# Substitutions in a nanobody against a gamma-glutamylcyclotransferase family protein

The target is a gamma-glutamylcyclotransferase family protein from Planctomycetales, possibly just one domain of it. The site combines acidic and hydrophobic helical residues with neighboring loops and a strand.

Target sequence: MKLFVYGTLKRGFSRATVLQGETYLGTARTQTRYRMFNCGNYPGLVEVPEGLSIEGELWEVRPECLERLDEIEGVEIGLYQRVKVLLKSPHDRVDAETYLYLQSIEGMPDCGVRWG

Starting nanobody: EVQLVESGGGLVQPGGSLRLSCAASGFTVYKKLMAWFRQAPGKEREGVSGIYARADFIYYADSVKGRFTISSDNAKNTVYLQMNSLRPEDTAVYYCARAKRVKNLRIDESYVDYWGKGTLVTVSS

Folding the sequences together gives this model.
């Protein structure tokens, strides 16, 4: 399973150790269908019709890591949702997923295209 | 069987502090959305604070932000509410709850699947 990460899971960030032992595939960017907001100590990615191209990292993750990631992202309680992500060339044919933020972004600062 | 047992309520003077505990059994609090609600005399029950420890998610009602701190202890399977700078309007029965989900960064009462019996907090001179 290929996973696009854009926030605290990135190398050198607070949750990077969750991906320890998984395979880093390099940097990637989304298509211009997204915006990213500062939700406190972590970003929230939302899908919008005319957005920005968000910078991130592409990883190959095993099923057991994906289970831990779903817990950490609060998928069960509706904090984030794991969905297919639209990536820019050269990754536009890659079948990848990411975590979209499901809570209100009202009043949250826009983070631009890169967290950190 | 799921059970939630609150403790730590009592009588305290304004400006004082109390720590409420919610001991859970039948499930692990660390991986569940836990909350404190309160019901003052003559008022509807309202959300106070919530925690989903696995995701480091915490929320507070505006009326208690900065004065109350929610936390959990995975080893003891217990959720805490540290209440500081208490005011007479904090007088209420405080309920521990387990909820299914969060919406708009809040836990609506309709999402609660288990309630504790409550513990009374009285803030008075």
């Amino acid at each position: 399973m290929k996973l696009f990460v854009y926030g605290t899971l990135k190398r050198g960030f607070s949750r990077a150790t969750v991906l320890q032992g998984e395979t880093y595939l390099g940097t990637a960017r989304t298509q211009t269908r997204y915006r990213m907001f500062n939700c406190g100590n972590y970003p929230g990615l939302v899908e919008v019709p005319e957005g920005l191209s968000i910078e991130g990292e592409l990883w190959e993750v095993r099923p057991e890591c994906l289970e831990r990631l779903d817990e950490i992202e609060g998928v069960e309680i509706g904090l984030y949702q794991r969905v297919k992500v639209l990536l820019k060339s050269p990754h536009d044919r890659v079948d990848a997923e990411t975590y979209l933020y499901l809570q209100s972004i009202e009043g949250m600062p826009d983070c631009g295209v890169r967290w950190g | 069987e799921v059970q939630l047992v609150e403790s730590g309520g009592g009588l305290v003077q304004p400006g004082g502090s109390l720590r409420l505990s919610c001991a859970a059994s039948g499930f692990t609090v660390y991986k569940k959305l836990m909350a404190w609600f309160r019901q003052a005399p003559g008022k509807e029950r309202e959300g106070v604070s919530g925690i989903y420890a696995r995701a480091d998610f915490i929320y507070y009602a505006d009326s208690v932000k900065g004065r109350f701190t929610i936390s959990s202890d995975n080893a003891k399977n217990t959720v805490y509410l540290q209440m500081n700078s208490l005011r007479p309007e904090d007088t209420a029965v405080y309920y521990c709850a387990r909820a299914k989900r969060v919406k708009n960064l809040r836990i609506d009462e309709s999402y609660v699947d288990y309630w504790g019996k409550g513990t009374l907090v009285t803030v008075s001179s």

All structures and binding changes here were computed by a model that predicts and rates each interface, and none was measured. Numbering runs sequentially along each chain rather than following an antibody scheme.

At the start, the nanobody's K31 and R54 formed salt bridges with target E71, its K32 with target E76, and its D56 with target R15. Nanobody L33, Y52, R101 and V102 gathered around target I77, while F57 rested on target L79 and the CDR3 backbone hydrogen-bonded to target I77 and Q103. Each mutant was built on, and compared with, the best design so far, called the working design.

## 1. L105N and S110E

The CDR3 substitutions L105N and S110E were predicted to improve binding. Leucine had leaned against target Q103. Asparagine kept the backbone hydrogen bond to that residue and added hydrogen bonds to target Y101 and the backbone of target S104, while nanobody V102 also settled against Q103.

An amide plausibly suited this polar patch. Position 110 had no lasting target contact in either form, though its contribution was not separated out. Both substitutions entered the working design.

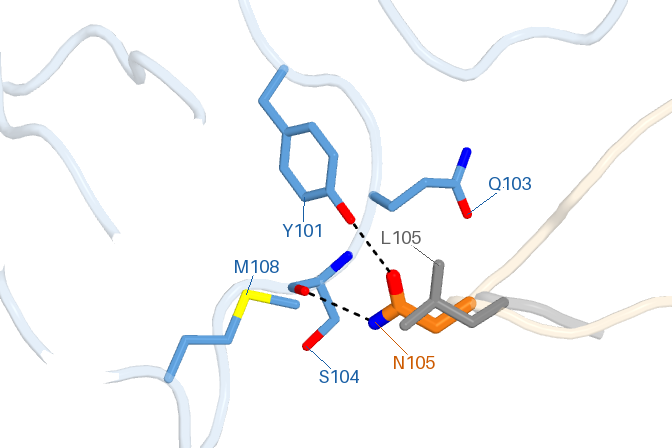
L105N beside target Y101, Q103 and S104, with the old side chain in gray, the new one in orange and target residues in blue. The close-ups each come from a single predicted structure, whose polar contacts are dashed; the discussion ignores those that don't recur across predictions.

## 2. D56V and F57Y

In CDR2, D56V with F57Y was predicted to impair binding. Valine gave up aspartate's salt bridge with target R15 and only grazed R15 and Y42, whereas tyrosine lay on target L79 as phenylalanine had. Elsewhere, nanobody K31 and Y52 lost their polar links to target E71, and N105 its link to target Y101. Removing the carboxylate seemed the likelier cause, and the pair was dropped.

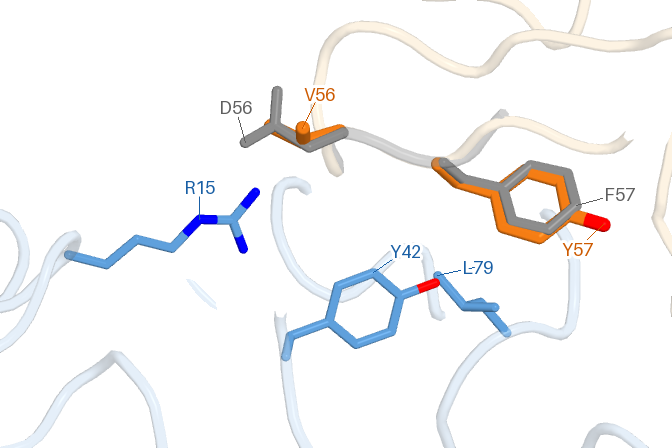
D56V and F57Y with target R15, Y42 and L79.

## 3. Y52R and F57I

Combining Y52R and F57I in CDR2 was predicted to destabilize the complex severely. The model could not place this mutant reliably, so its contacts were unknown. Y52 had covered target G74 and I77 and hydrogen-bonded to the backbone of target E71, while F57 had covered target L79. Losing both rings may have removed too much flat packing surface.

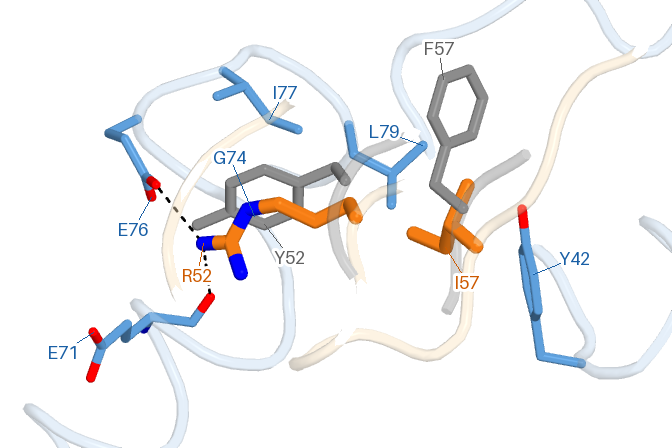
Y52R and F57I with target E71, G74, I77 and L79.

## 4. K31R and R54L

K31R in CDR1 and R54L in CDR2 were together predicted to stabilize the complex. Arginine at 31 preserved the salt bridge with target E71. Leucine at 54 surrendered its own bridge to E71 but stayed packed against target E71 and I72, and its backbone gained a hydrogen bond to target R15.

Nanobody K32 also lost its bridge to target E76, so the gain came despite reduced charge pairing. Leucine may have fitted better beside the hydrophobic I72. Both substitutions were carried forward.

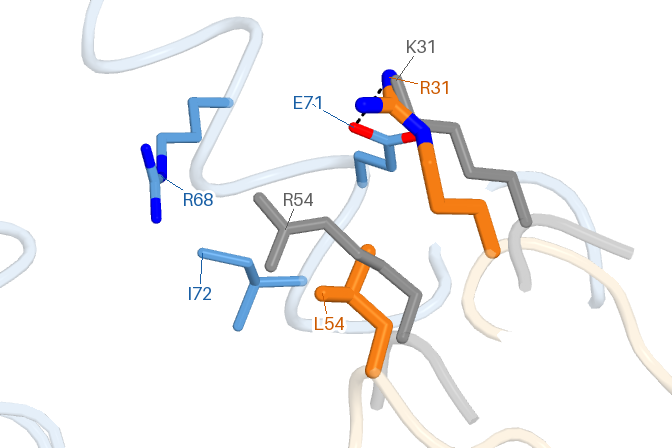
K31R and R54L with target R68, E71 and I72.

## 5. R31D and L33R

A large impairment of binding was predicted for the CDR1 pair R31D and L33R. No trustworthy pose emerged. Judging from the working design, aspartate would have faced the like charge of target E71, and arginine would have put a charge where leucine met target I77. Either could have been costly, and neither was kept.

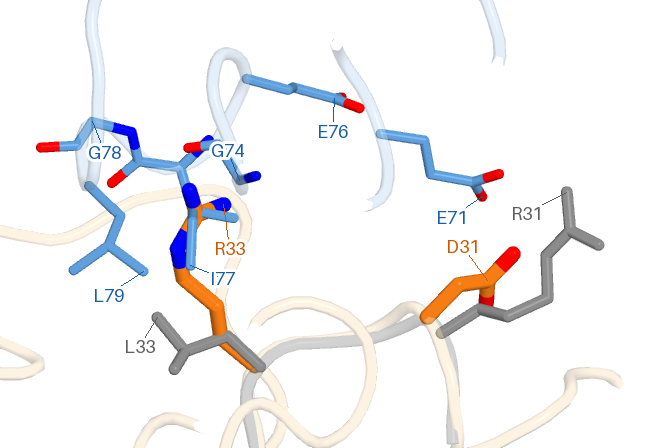
R31D and L33R laid onto the working design's pose, with target E71, E76 and I77.

## 6. R31N and L54F

R31N with L54F was predicted to impair binding. Asparagine still touched target E71, with a hydrogen bond replacing the salt bridge. Phenylalanine reproduced leucine's packing on target E71 and I72 and its backbone bond to target R15. With so much retained, the contacts offered no clear explanation, although the ring may have fitted less comfortably.

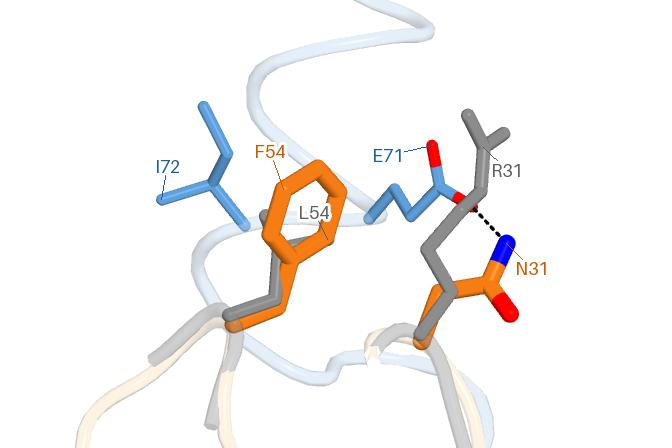
R31N and L54F with target E71 and I72.

## 7. Y52F and L54E

The mutant carrying Y52F and L54E was predicted to destabilize the complex. Phenylalanine still covered target G74 and I77 but, lacking a hydroxyl, lost the hydrogen bond to the backbone of target E71. Glutamate at 54 kept its contacts with target I72 and R15 but no longer packed on E71, perhaps because the two acids repelled each other. Nanobody R31 also ended up near the like-charged target R68.

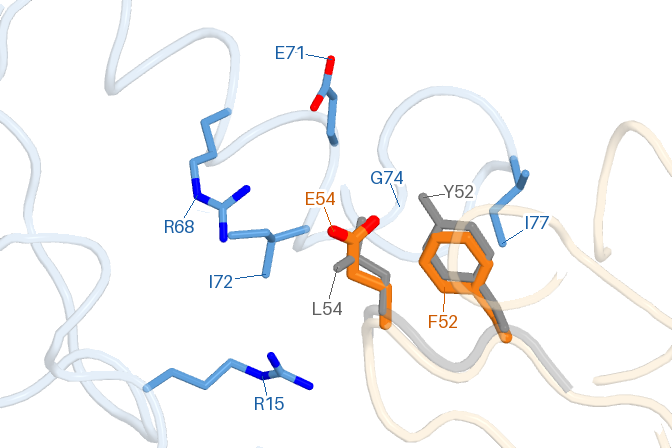
Y52F and L54E with target R15, R68, E71, I72 and I77.

## 8. R31K and E109V

R31K, paired with E109V in CDR3, was predicted to leave binding essentially unchanged. Lysine only brushed target E71, where arginine had made a salt bridge, and nanobody N105 stopped packing against target S104. Neither residue at 109 engaged the target consistently. The bridge from position 31 therefore looked dispensable, though the working design stayed as it was.

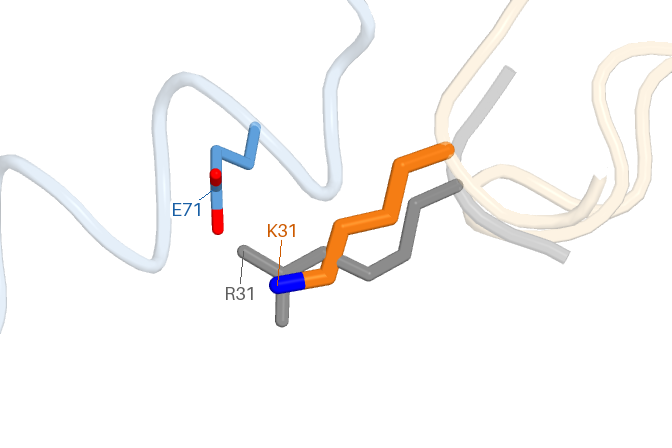
R31K with target E71.

## 9. R31T and V102M

No appreciable change in binding was predicted for R31T with the CDR3 substitution V102M. Threonine made scant contact with target E71. Methionine kept valine's packing on target I77 and Q103 and its main-chain hydrogen bond with I77, but lost the backbone bond to Q103. Nanobody R101 came to rest on I77.

Position 102 apparently tolerated a longer hydrophobic side chain, but the pair offered no gain and was not adopted.

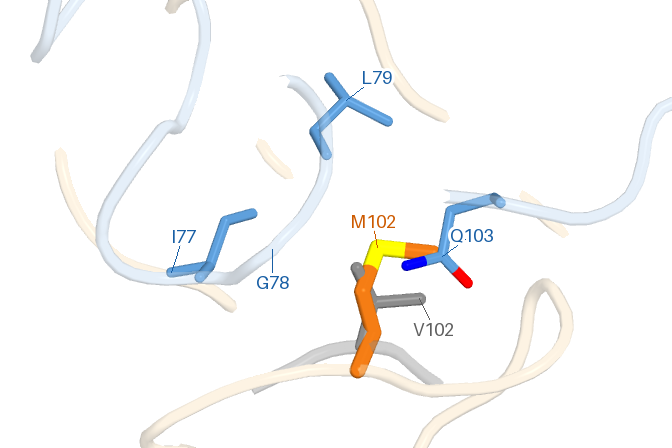
V102M with target I77, L79 and Q103.

## 10. R31Y and L33E

Introducing R31Y and L33E was predicted to impair binding drastically. The resulting pose was too uncertain to interpret. Tyrosine could not have replaced the salt bridge with target E71, but mutants 8 and 9 had managed without it. Suspicion thus fell more on the glutamate, which put a carboxylate where leucine had packed against the nonpolar target I77.

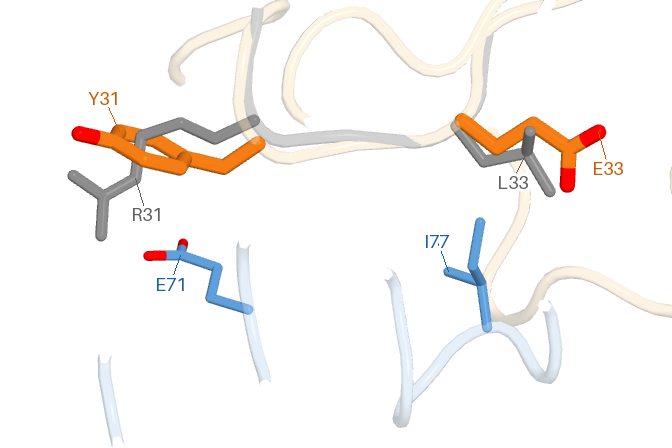
R31Y and L33E laid onto the working design's pose, with target E71 and I77.

## 11. F57Y and I58S

The neighboring CDR2 substitutions F57Y and I58S were predicted to improve binding. Tyrosine sat on target L79 just as phenylalanine had, and position 58 made no persistent target contact before or after. Nanobody V102 actually lost its packing on target I77, and N105 its contacts with target S104, so the contacts did not account for the gain.

Both substitutions joined the working design. F57Y had also been in mutant 2, which pointed further toward D56V as the problem there.

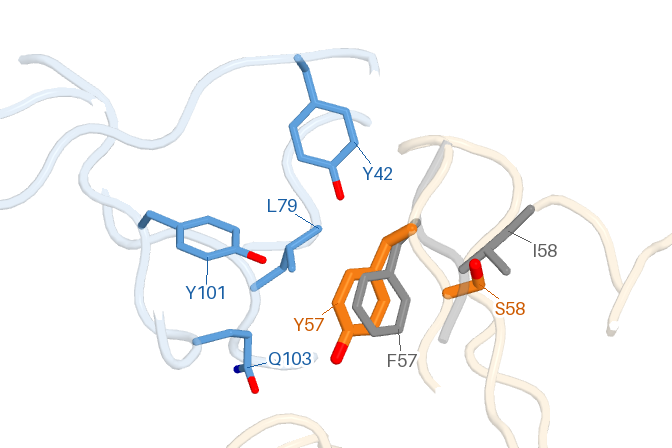
F57Y and I58S with target Y42, L79, Y101 and Q103.

## 12. L33Q and L54V

Together, L33Q and L54V were predicted to destabilize the complex greatly. Glutamine still reached target I77, but with a polar side chain. The shorter valine touched target E71 and no longer I72, and the backbone bond to target R15 passed to nanobody A55.

Nanobody Y52 lost its hydrogen bond to target E71, and D56 lost one that it had by then formed with target N41. Contacts regained in CDR3 apparently could not offset the poorer hydrophobic fit.

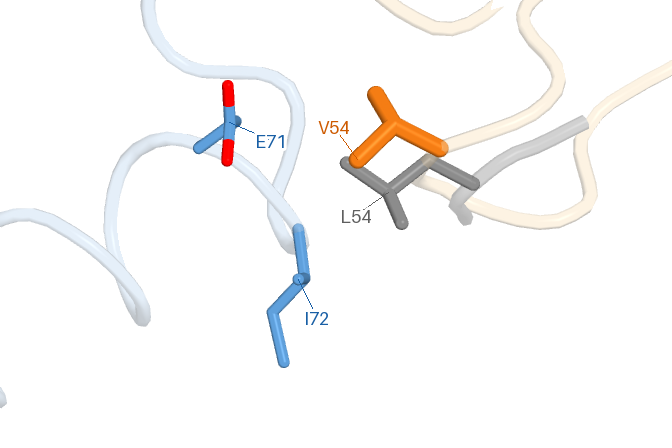
L54V with target E71 and I72.

## 13. Y57F and N104R

Y57F, along with N104R in CDR3, was predicted to have little effect on binding. Phenylalanine stayed on target L79 and also met target Q103. Arginine at 104 kept the backbone hydrogen bond to Q103, an interaction that needs no particular side chain. The hydroxyl at 57 seemed inessential, and the working design was retained.

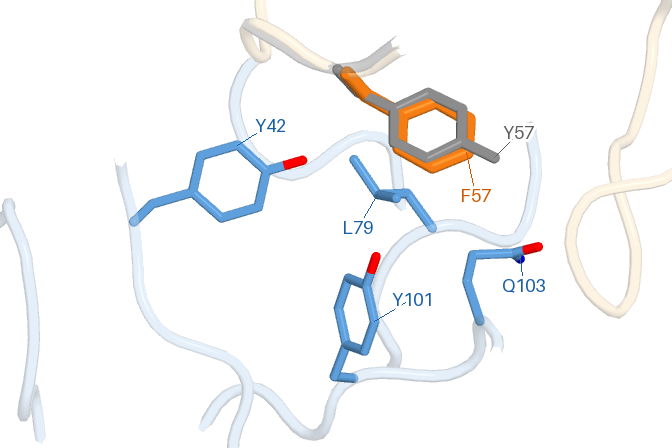
Y57F with target Y42, L79, Y101 and Q103.

## 14. R31Y and L54Y

For R31Y with L54Y, the model predicted a sharp impairment of binding. Tyrosine at 31 made no stable target contact in place of the salt bridge. Tyrosine at 54 packed against target E71 and I72 but lost the backbone bond to target R15. Taken with mutant 6, this suggested that aromatic rings suited position 54 poorly, although both mutants also changed position 31.

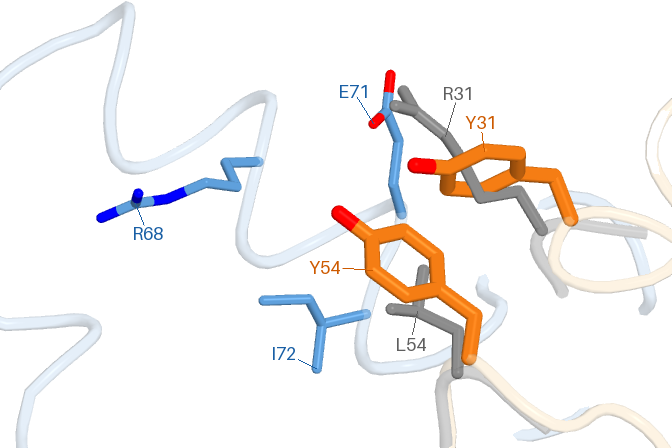
R31Y and L54Y with target R68, E71 and I72.

## 15. Y52L and N104Y

The combination of Y52L and N104Y was predicted to destabilize the complex. Leucine kept the contact with target I77 but lost both the packing on target G74 and the bond to the backbone of target E71. Tyrosine at 104 held its backbone bond to target Q103 and added packing on target Q103 and S104, while nanobody V102 stopped packing on Q103. The losses at 52 probably outweighed the new CDR3 contacts.

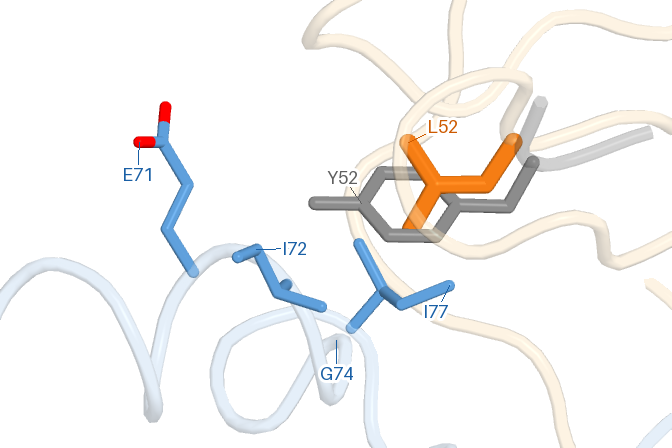
Y52L with target E71, G74 and I77.

## 16. D56Q and Y57D

D56Q and Y57D were predicted to impair binding substantially. Glutamine lost aspartate's hydrogen bond to target N41 and merely skimmed target R15 and Y42. Aspartate at 57 hydrogen-bonded to Y42 and touched both it and target L79, and nanobody N105 regained its bond to the backbone of target S104. Moving the acid along the loop probably cost twice, removing a polar anchor and replacing a ring with a charge beside L79.

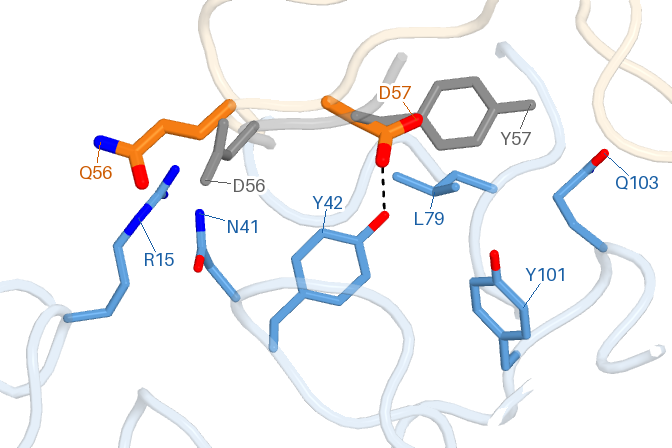
D56Q and Y57D with target R15, N41, Y42 and L79.

## 17. L33E and Y57H

Strong destabilization of the complex was predicted for L33E with Y57H. Glutamate still lay against target I77, and histidine touched target Y42 as well as L79. The contacts survived but their chemistry changed: burying a carboxylate against isoleucine means stripping away its water with little in return, and histidine is smaller and more polar than tyrosine. Either could explain the result.

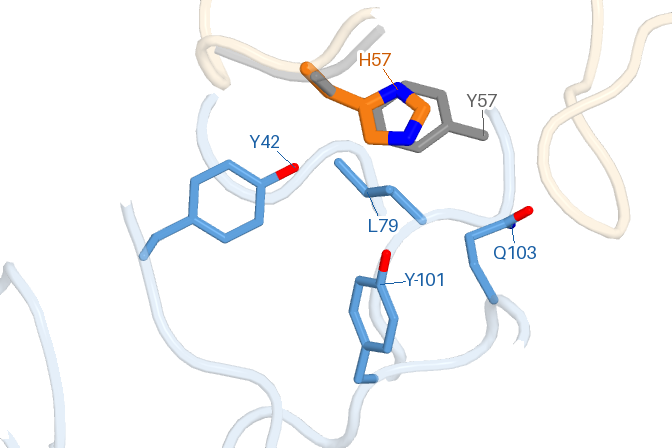
Y57H with target Y42 and L79.

## 18. L33P and R101K

L33P, together with R101K in CDR3, was predicted to impair binding severely. Proline remained against target I77, and lysine packed there too, where arginine had only grazed target E76 and I77. Nanobody V102 and N105 even recovered contacts with target I77 and S104, respectively. The contacts did not explain the decline, but proline may have strained the backbone at the end of CDR1.

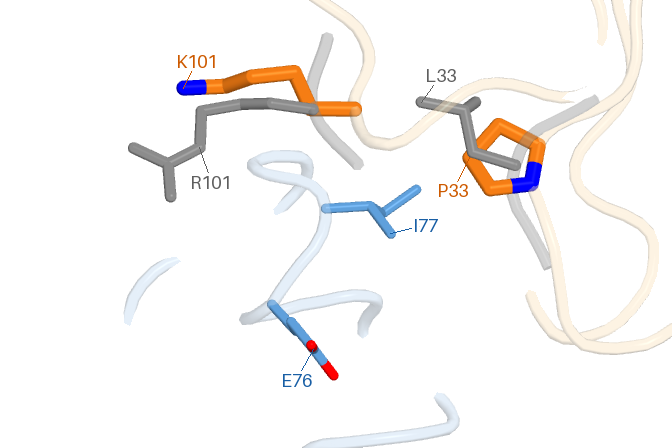
L33P and R101K with target E76 and I77.

## What the predictions favor

The best design was mutant 11, carrying K31R, R54L, F57Y, I58S, L105N and S110E. It was predicted to bind far better than the starting nanobody, and its interface was modelled with confidence.

Final nanobody: EVQLVESGGGLVQPGGSLRLSCAASGFTVYRKLMAWFRQAPGKEREGVSGIYALADYSYYADSVKGRFTISSDNAKNTVYLQMNSLRPEDTAVYYCARAKRVKNNRIDEEYVDYWGKGTLVTVSS

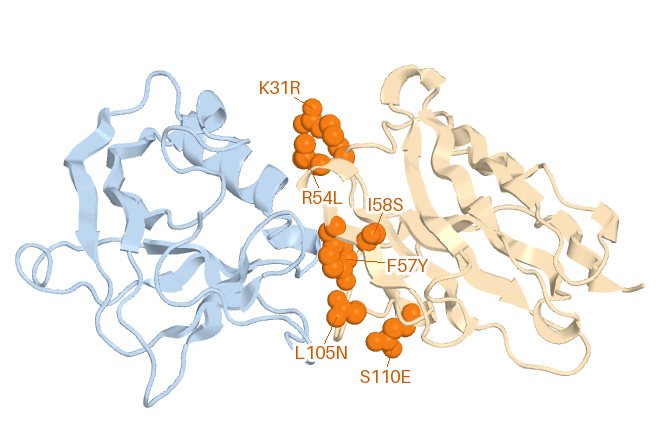
The whole final complex, with the target in pale blue, the nanobody in pale orange and side chains that differ from the start as orange spheres.

Because substitutions always came in pairs, preferences at single positions remain inferences. The predictions favored hydrophobic cover for the target's I72, I77 and L79. On the nanobody, that meant leucine at 33 against I77, leucine at 54 against E71 and I72, and tyrosine or phenylalanine at 57 against L79. Tyrosine at 52 both covered target G74 and I77 and bonded to the E71 backbone.

Around that core, they favored aspartate at nanobody position 56, near target N41 and R15, and asparagine at 105 in a CDR3 whose backbone bonded to target I77 and Q103. Nanobody positions 102 and 104 allowed some variation. Arginine at 31 paired with target E71, but mutants with lysine or threonine there did about as well.

The things to avoid, going by these predictions, were polar residues, charges or proline at nanobody position 33; aromatic, acidic or shorter side chains at 54; replacing Y52 or D56; and a nonaromatic or strongly polar residue at 57.